Student: Which surface does this nanobody cover on its target, a KH domain-containing protein from Bacillota?

Target: MVDYEKAVHGLIDPLVENPESIMIRELPGSTARDVTLLIVSEDKDTARLIGKRGSVANALREAIGIAGKADNSNIRIHLKFESFDESKKEAAE

Starting binder: QLQLVESGGGLVQAGGSMRLSCAASRNIDDFMFGWHRQAPGKQRELVAKILQDSVTNADSVKGRFTISRDNTKNTVYLQMNSLKVEDTAVYYCAALDVLTLENYWGQGTQVTVSS

Modelled complex:
């Protein structure tokens, strides 16, 4: 079983200024096979993890999707990136 | 759908202590809370945040500030000790609904630390 929280940390910690302030919470997804990882970081770090037009977030989602296929668990991991800053509420769609 | 009201701010001498409160208008079980501050001429910055029992503090306040929550009172606290003039700012309570991903902010409370 892949430890997805640890895998996500491995991918995102080098990309941010304050990796120690990242909080990850696992939430149930829309089906029994879907799991959402809610990733909350500081405003500038959340913007960095999303990237222009969501490009960084999409790359991270692809990487985690590959790990999911290799895990044989048949679980789909969804990444959601958030922060508290109202000016950055419009995360990439 | 969530209103946050900060209280407890005011004037305090350097080295002193103060506790801020953030009263929520309803149950807070599914929210992550943060205290942010904005000093004059500076950008707003995170001070501390809490998700369930997990706490993170900004480096500038580590060892001096403690965030806590009391779900039975729908209230989040910031205990501030060993206050410095640099801690002078408007302090804002913020909440993130972990289910809907909506953010909510209070109007802020002024903290002034005099030398």
């Amino acid at each position: 079983m892949v430890d997805y929280e640890k895998a996500v940390h491995g991918l995102i910690d080098p990309l941010v200024e304050n990796p120690e302030s990242i909080m990850i919470r696992e939430l149930p997804g829309s089906t029994a096979r879907d799991v959402t990882l809610l990733i909350v970081s500081e405003d500038k770090d959340t913007a960095r993890l999303i990237g222009k037009r969501g490009s960084v977030a999409n790359a991270l989602r692809e990487a985690i999707g590959i790990a999911g296929k290799a895990d044989n668990s048949n679980i789909r991991i969804h990444l959601k990136f958030e922060s508290f800053d109202e000016s950055k509420k419009e995360a990439a769609e | 759908q969530l209103q946050l009201v900060e209280s407890g701010g005011g004037l305090v001498q350097a080295g002193g202590s103060m506790r801020l409160s953030c009263a929520a208008s309803r149950n807070i079980d599914d929210f992550m809370f943060g205290w942010h501050r904005q000093a004059p001429g500076k950008q707003r910055e995170l001070v501390a945040k809490i998700l369930q029992d997990s706490v993170t503090n900004a480096d500038s306040v580590k060892g001096r500030f403690t965030i806590s929550r009391d779900n039975t009172k729908n209230t989040v606290y910031l205990q501030m000790n060993s206050l410095k003039v640099e801690d002078t700012a408007v302090y804002y309570c913020a909440a993130l609904d972990v289910l809907t991903l909506e953010n909510y902010w209070g109007q802020g409370t002024q903290v002034t630390v005099s030398s």

Tutor: It covers a face of strands and an adjoining loop, where several binder side chains gather around target Phe84. These complexes are computer models, so every structure and outcome is predicted rather than measured.

Student: The first round changes binder Gly34 to Glu and Leu101 to Phe. Gly34 grazes target Phe84, while Leu101 in CDR3 rests on target Leu38 and Glu82. Does this undermine the starting design?

Tutor: Yes, severely, in the prediction. No reliable pose emerges. Either larger side chain might crowd the interface, and the start remains our working design.

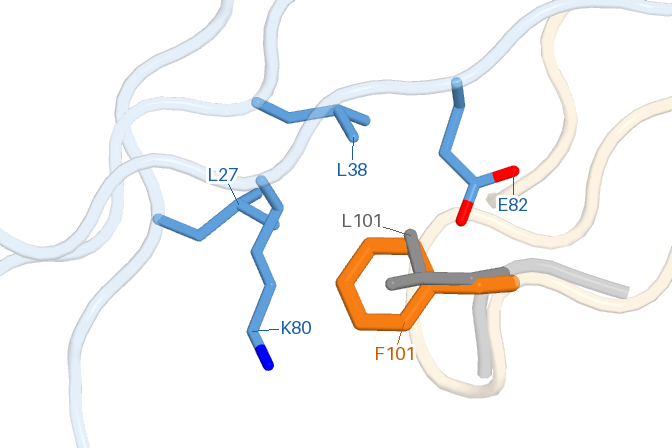
Leu101 to Phe, overlaid on the earlier pose, with the old side chain gray, the new orange, and target residues including Leu38 and Glu82 blue. The close-ups each come from a single predicted structure, whose polar contacts are dashed; the description keeps to bonds found in a majority of the models.

Student: In CDR2, Ile50 brushes target Met23 and Thr56 meets target Ser21. Ile50 to Val with Thr56 to Leu binds about as well as the working design: true or false?

Tutor: False; predicted binding is worse. The pose is too uncertain to explain why.

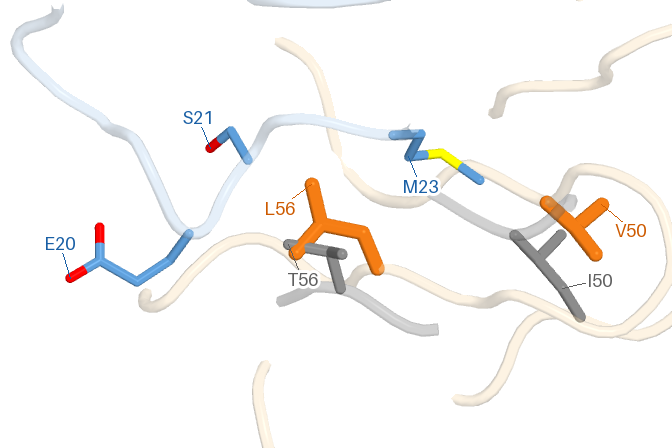
Thr56 to Leu and Ile50 to Val, near target Glu20, Ser21 and Met23.

Student: Phe33 and Val55 skim target Phe84 and Met23 respectively, and Val98 contacts target Leu38. Is binding better or worse with Phe33 to Ile, Val55 to Lys and Val98 to Leu?

Tutor: Worse, as modelled. Without a dependable pose, no single mutation can be blamed.

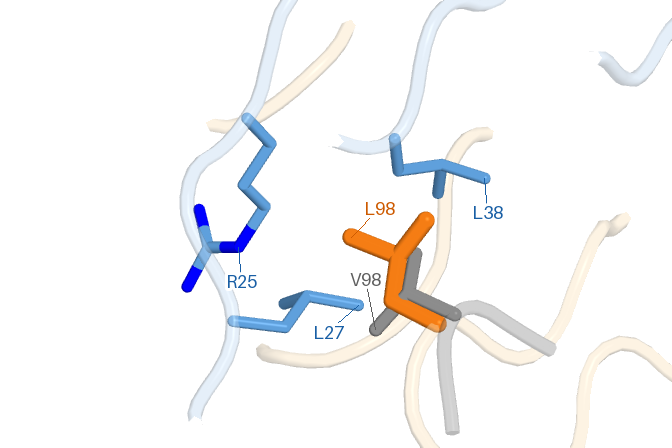
Val98 to Leu, near target Arg25, Leu27 and Leu38.

Student: Predict the consequence of Lys49 to Ser, Val98 to Phe and Asn103 to Tyr. Lys49 hydrogen-bonds to the target backbone at Ser21 and Val40; the other two lie against target Leu38 and Phe84.

Tutor: Probably much weaker engagement, with no clear pose predicted. Serine may be too short to reach that backbone.

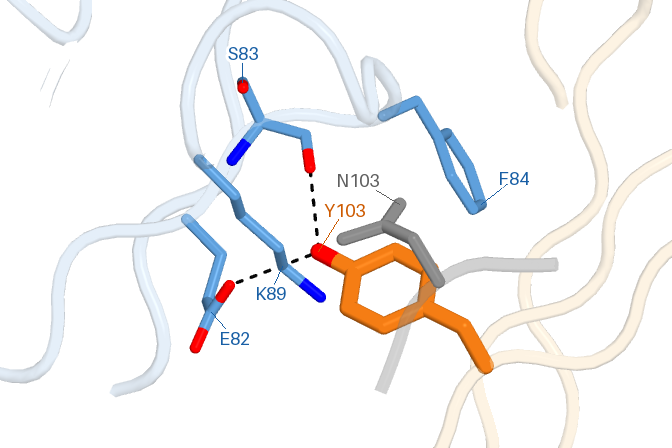
Asn103 to Tyr, near target Glu82, Ser83 and Phe84.

Student: Where does Asp30 to Gln with Lys49 to Val land? Asp30 in CDR1 hardly reaches target Arg25, and Lys49 makes those backbone bonds.

Tutor: Far below the working design, with no trustworthy pose computed. Valine's side chain cannot donate hydrogen bonds, which may contribute.

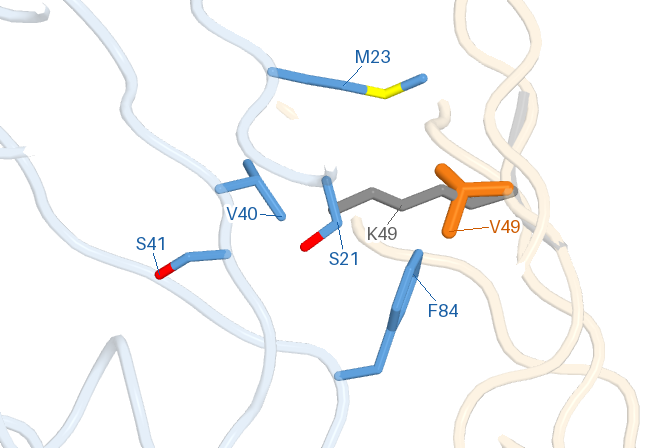
Lys49 to Val, overlaid on the earlier pose near target Ser21, Met23 and Val40.

Student: Would Asp30 to Phe with Asn103 to Asp improve our hit? Asp30 grazes target Arg25, and Asn103 leans on target Phe84.

Tutor: No, a large predicted setback. The pose is unresolved, though an added negative charge may suit the target's acidic loop poorly.

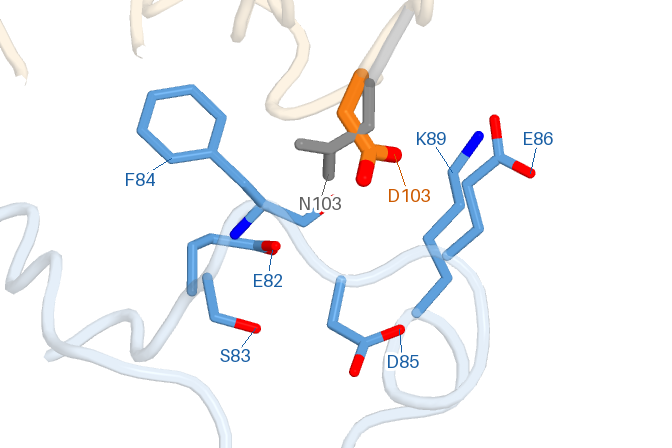
Asn103 to Asp, overlaid on the earlier pose near target Glu82, Phe84 and Asp85.

Student: Phe33 and Ala95 both lightly touch target Phe84. Do Phe33 to Trp and Ala95 to Val undermine the working design?

Tutor: Yes, expected binding falls. Extra bulk might disturb the binder's loops, but there is no firm pose to check.

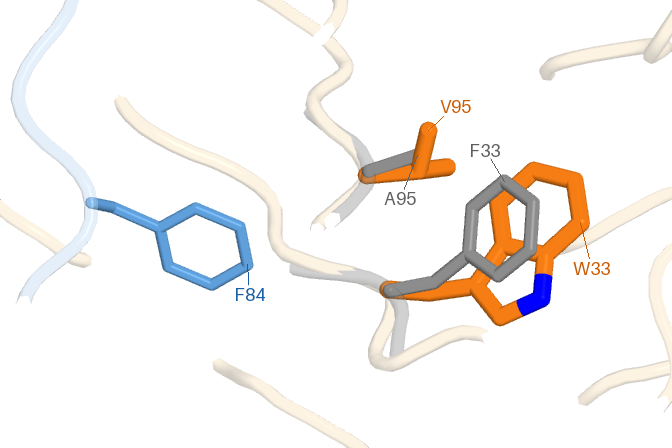
Phe33 to Trp and Ala95 to Val, near target Phe84.

Student: Met32 and Leu96 both contact target Val40 and Phe84; Leu101 contacts target Leu38 and Glu82. Claim: Met32 to Val, Leu96 to Met and Leu101 to Thr leave binding about equal.

Tutor: False; predicted binding is far better, and this becomes the working design. Val32 keeps target Phe84, Met96 spans target Val40, Glu82, Ser83 and Phe84, and Thr101 meets target Lys80 and Glu82. Binder Lys49 trades its bond to target Val40 for another to Ser21. Flexible methionine may fill room left by the smaller valine, while threonine plausibly suits its charged neighbours, but the credit cannot be divided.

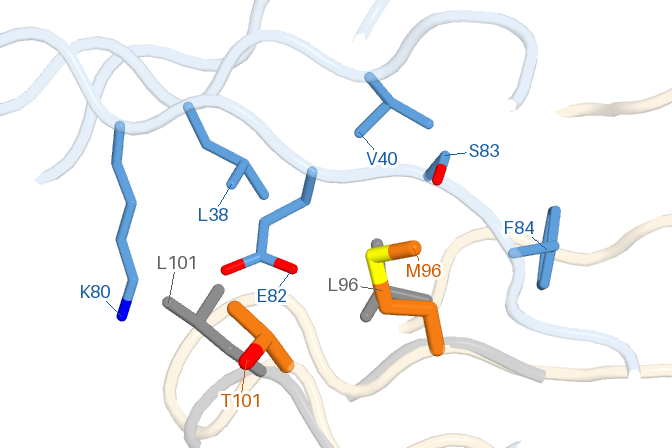
Leu96 to Met and Leu101 to Thr, near target Val40, Lys80, Glu82 and Phe84.

Student: In CDR2, Gln52 and Val55 only brush target Arg25 and Met23. Is binding better or worse after Gln52 to Tyr and Val55 to Met?

Tutor: Worse, by prediction. Tyr52 merely skims target Pro28, and Met55 target Met23. The cost may lie elsewhere: binder Asp30 loses a salt bridge that the working design makes with target Arg25, and binder Leu99 leaves target Leu27.

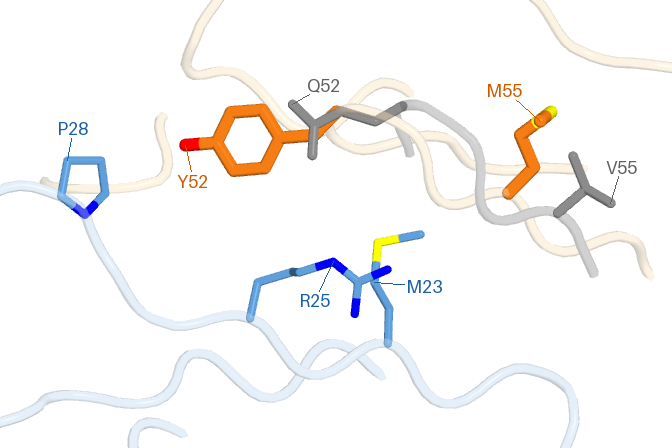
Gln52 to Tyr and Val55 to Met, near target Met23, Arg25 and Pro28.

Student: Ser54 in CDR2 grazes target Met23, and Leu99 in CDR3 rests on target Leu27. What do you predict for Ser54 to Lys with Leu99 to Tyr?

Tutor: Probably stronger engagement, so both carry forward. Lys54 lies against target Met23 and hydrogen-bonds to the target backbone at Ile22, while Tyr99 keeps target Leu27. Lysine's reach or tyrosine's broad ring could be responsible.

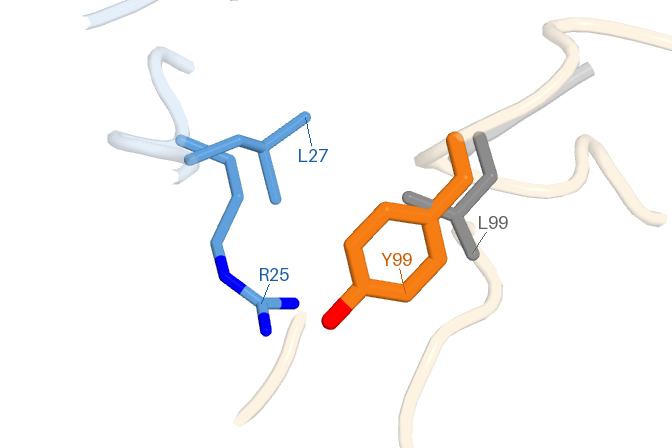
Leu99 to Tyr, near target Arg25 and Leu27.

Student: Gln52 now presses against target Arg25, and Thr56 against target Ser21. Where does Gln52 to Asp with Thr56 to His land?

Tutor: Above the working design in the predictions, and replaces it. Asp52 forms a salt bridge with target Arg25; His56 contacts target Glu20 and Ser21, bonding to the former's backbone. Binder Asp29 gains a backbone bond to target Arg25, and binder Lys54 switches to a salt bridge with target Glu5. Better polar pairing likely helps.

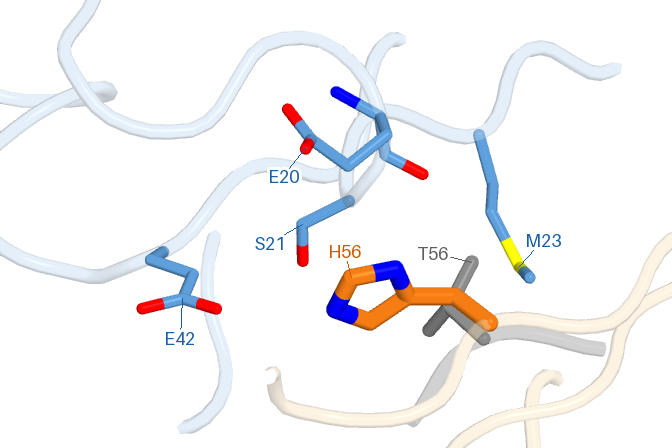
Thr56 to His, near target Glu20 and Ser21.

Student: Would Gly34 to Lys, Asp52 to Arg and Thr101 to Ala improve our hit? Gly34 skims target Phe84, Asp52 pairs with target Arg25, and Thr101 hydrogen-bonds to target Glu82.

Tutor: No, a major predicted setback, without a credible pose. Arginine may repel target Arg25, alanine lacks the bonding hydroxyl, and position 34 may have no room for a long charged side chain.

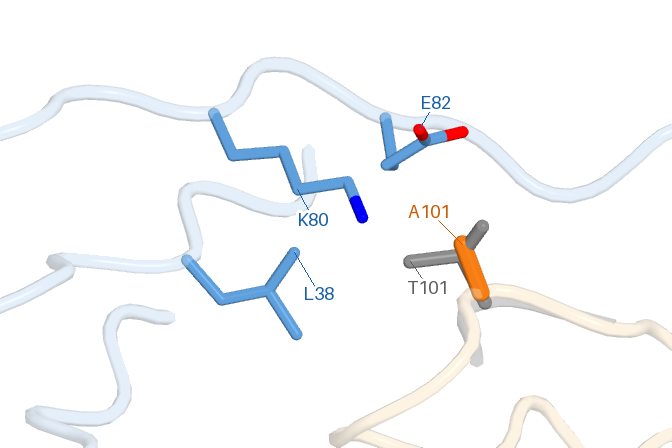
Thr101 to Ala, overlaid on the earlier pose near target Lys80 and Glu82.

Student: Do Asp52 to Glu, Tyr99 to Asp and Thr101 to Ser undermine the working design? Their current target partners are Arg25, Leu27, and Lys80 with Glu82, respectively.

Tutor: Yes, modelled binding weakens. Glu52 keeps the salt bridge, Ser101 bonds to target Lys80 and Glu82, and the Asp99 backbone bonds to target Lys80. These may not make up for losing tyrosine's packing and binder Asp29's bond to target Arg25.

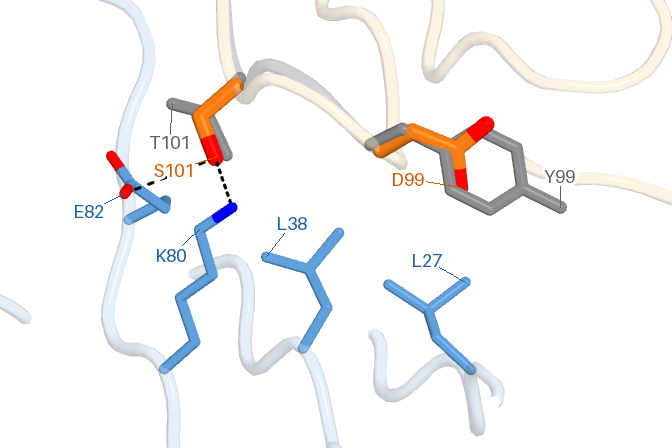
Thr101 to Ser and Tyr99 to Asp, near target Leu27, Lys80 and Glu82.

Student: Asp30 pairs with target Arg25, and Leu51 in CDR2 covers target Met23 and Arg25. Asp30 to Gly with Leu51 to Asn binds about equally: true or false?

Tutor: False; it is predicted to bind worse. Asn51 keeps target Met23 and bonds to target Arg25 and the Ile24 backbone, but Gly30 scarcely reaches the arginine. Losing a salt bridge and a hydrophobic side chain seems to outweigh the new bonds.

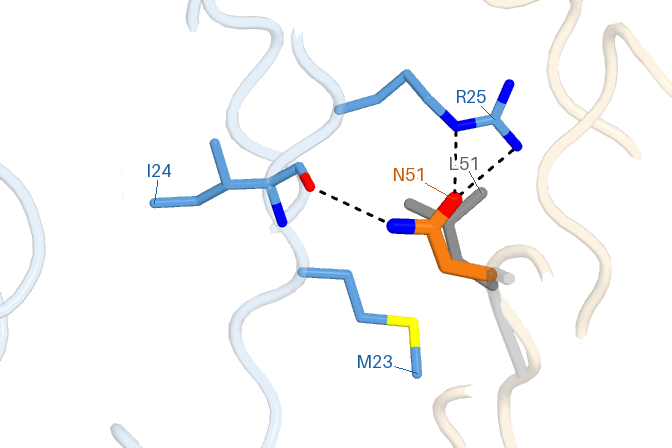
Leu51 to Asn, near target Met23, Ile24 and Arg25.

Student: Met96 spans target Val40 and Glu82 through Phe84, while Val98 contacts target Leu27 and Leu38. Tell me whether Met96 to Leu with Val98 to Asp binds better or worse.

Tutor: Worse, in the model. Leu96 retains only target Phe84. Asp98 keeps valine's partners and forms a salt bridge with target Arg25, but binder Asp30 loses its own. Reduced packing, or a charge beside leucines, could explain it.

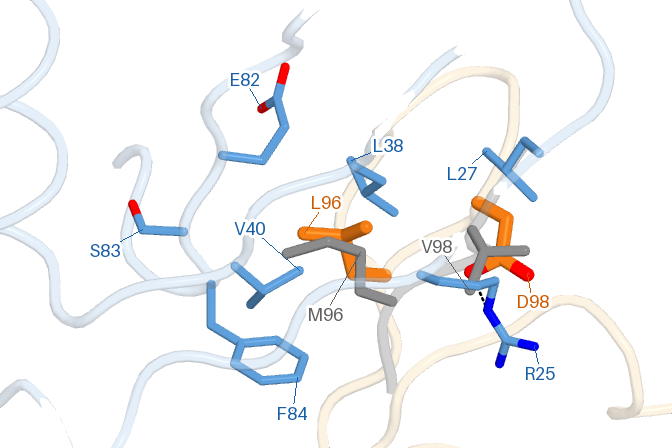
Met96 to Leu and Val98 to Asp, near target Arg25, Leu38, Val40 and Phe84.

Student: Lys54 pairs with target Glu5 and bonds to the target's Ile24 backbone; Tyr99 rests on target Leu27. Predict the consequence of Lys54 to Glu with Tyr99 to Trp.

Tutor: Probably no change in engagement, so the working design stays. Glu54 faces a like charge at target Glu5, while Trp99 covers target Leu27 and Pro28. Wider packing may offset the repulsion, or the salt bridge may matter little.

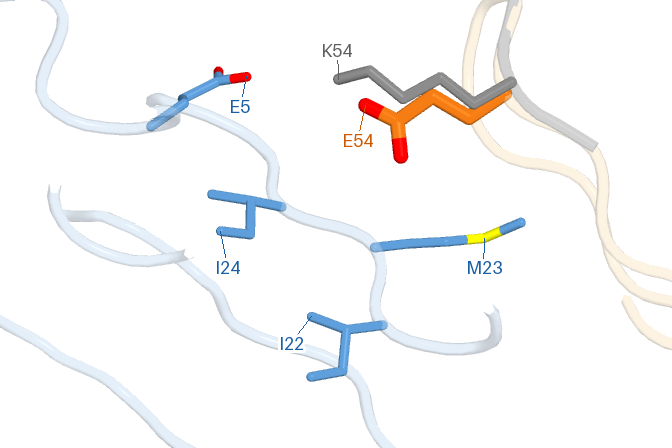
Lys54 to Glu, near target Glu5 and Ile24.

Student: Which design is best overall?

Tutor: The one carrying Met32 to Val, Gln52 to Asp, Ser54 to Lys, Thr56 to His, Leu96 to Met, Leu99 to Tyr and Leu101 to Thr. It is predicted to bind far better than the start, with a confidently modelled interface.

Its sequence: QLQLVESGGGLVQAGGSMRLSCAASRNIDDFVFGWHRQAPGKQRELVAKILDDKVHNADSVKGRFTISRDNTKNTVYLQMNSLKVEDTAVYYCAAMDVYTTENYWGQGTQVTVSS

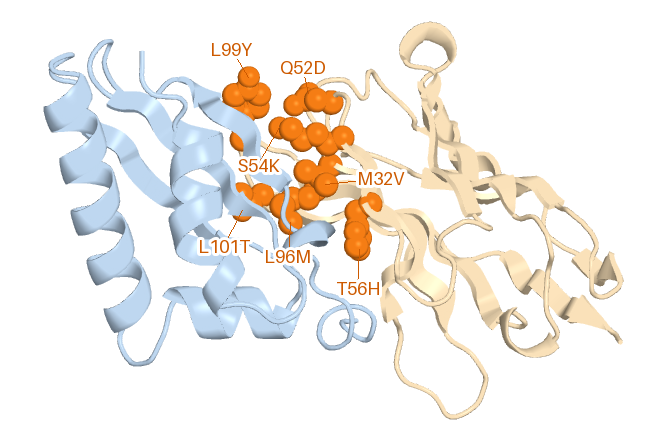
The whole final complex, target pale blue and binder pale orange, with side chains changed from the start as orange spheres.

Student: What does this target want from a binder?

Tutor: The predictions favor hydrophobic packing around target Phe84 and Val40, with compact Val32 and flexible Met96, alongside a small hydroxyl residue at binder 101 facing target Lys80 and Glu82. They favor acids at binder 30 and 52 around target Arg25, and uncharged packing residues at binder 51, 98 and 99 over target Met23, Leu38 and Leu27. Binder Lys49 and His56 supply hydrogen bonds to the target backbone, while the need for Lys54 is less certain.

They disfavor variants that put long charged residues at binder 34, shorten binder Lys49, replace binder Asn103, or trade packing for extra polar bonds. Since every round combines mutations, each of these preferences remains an inference.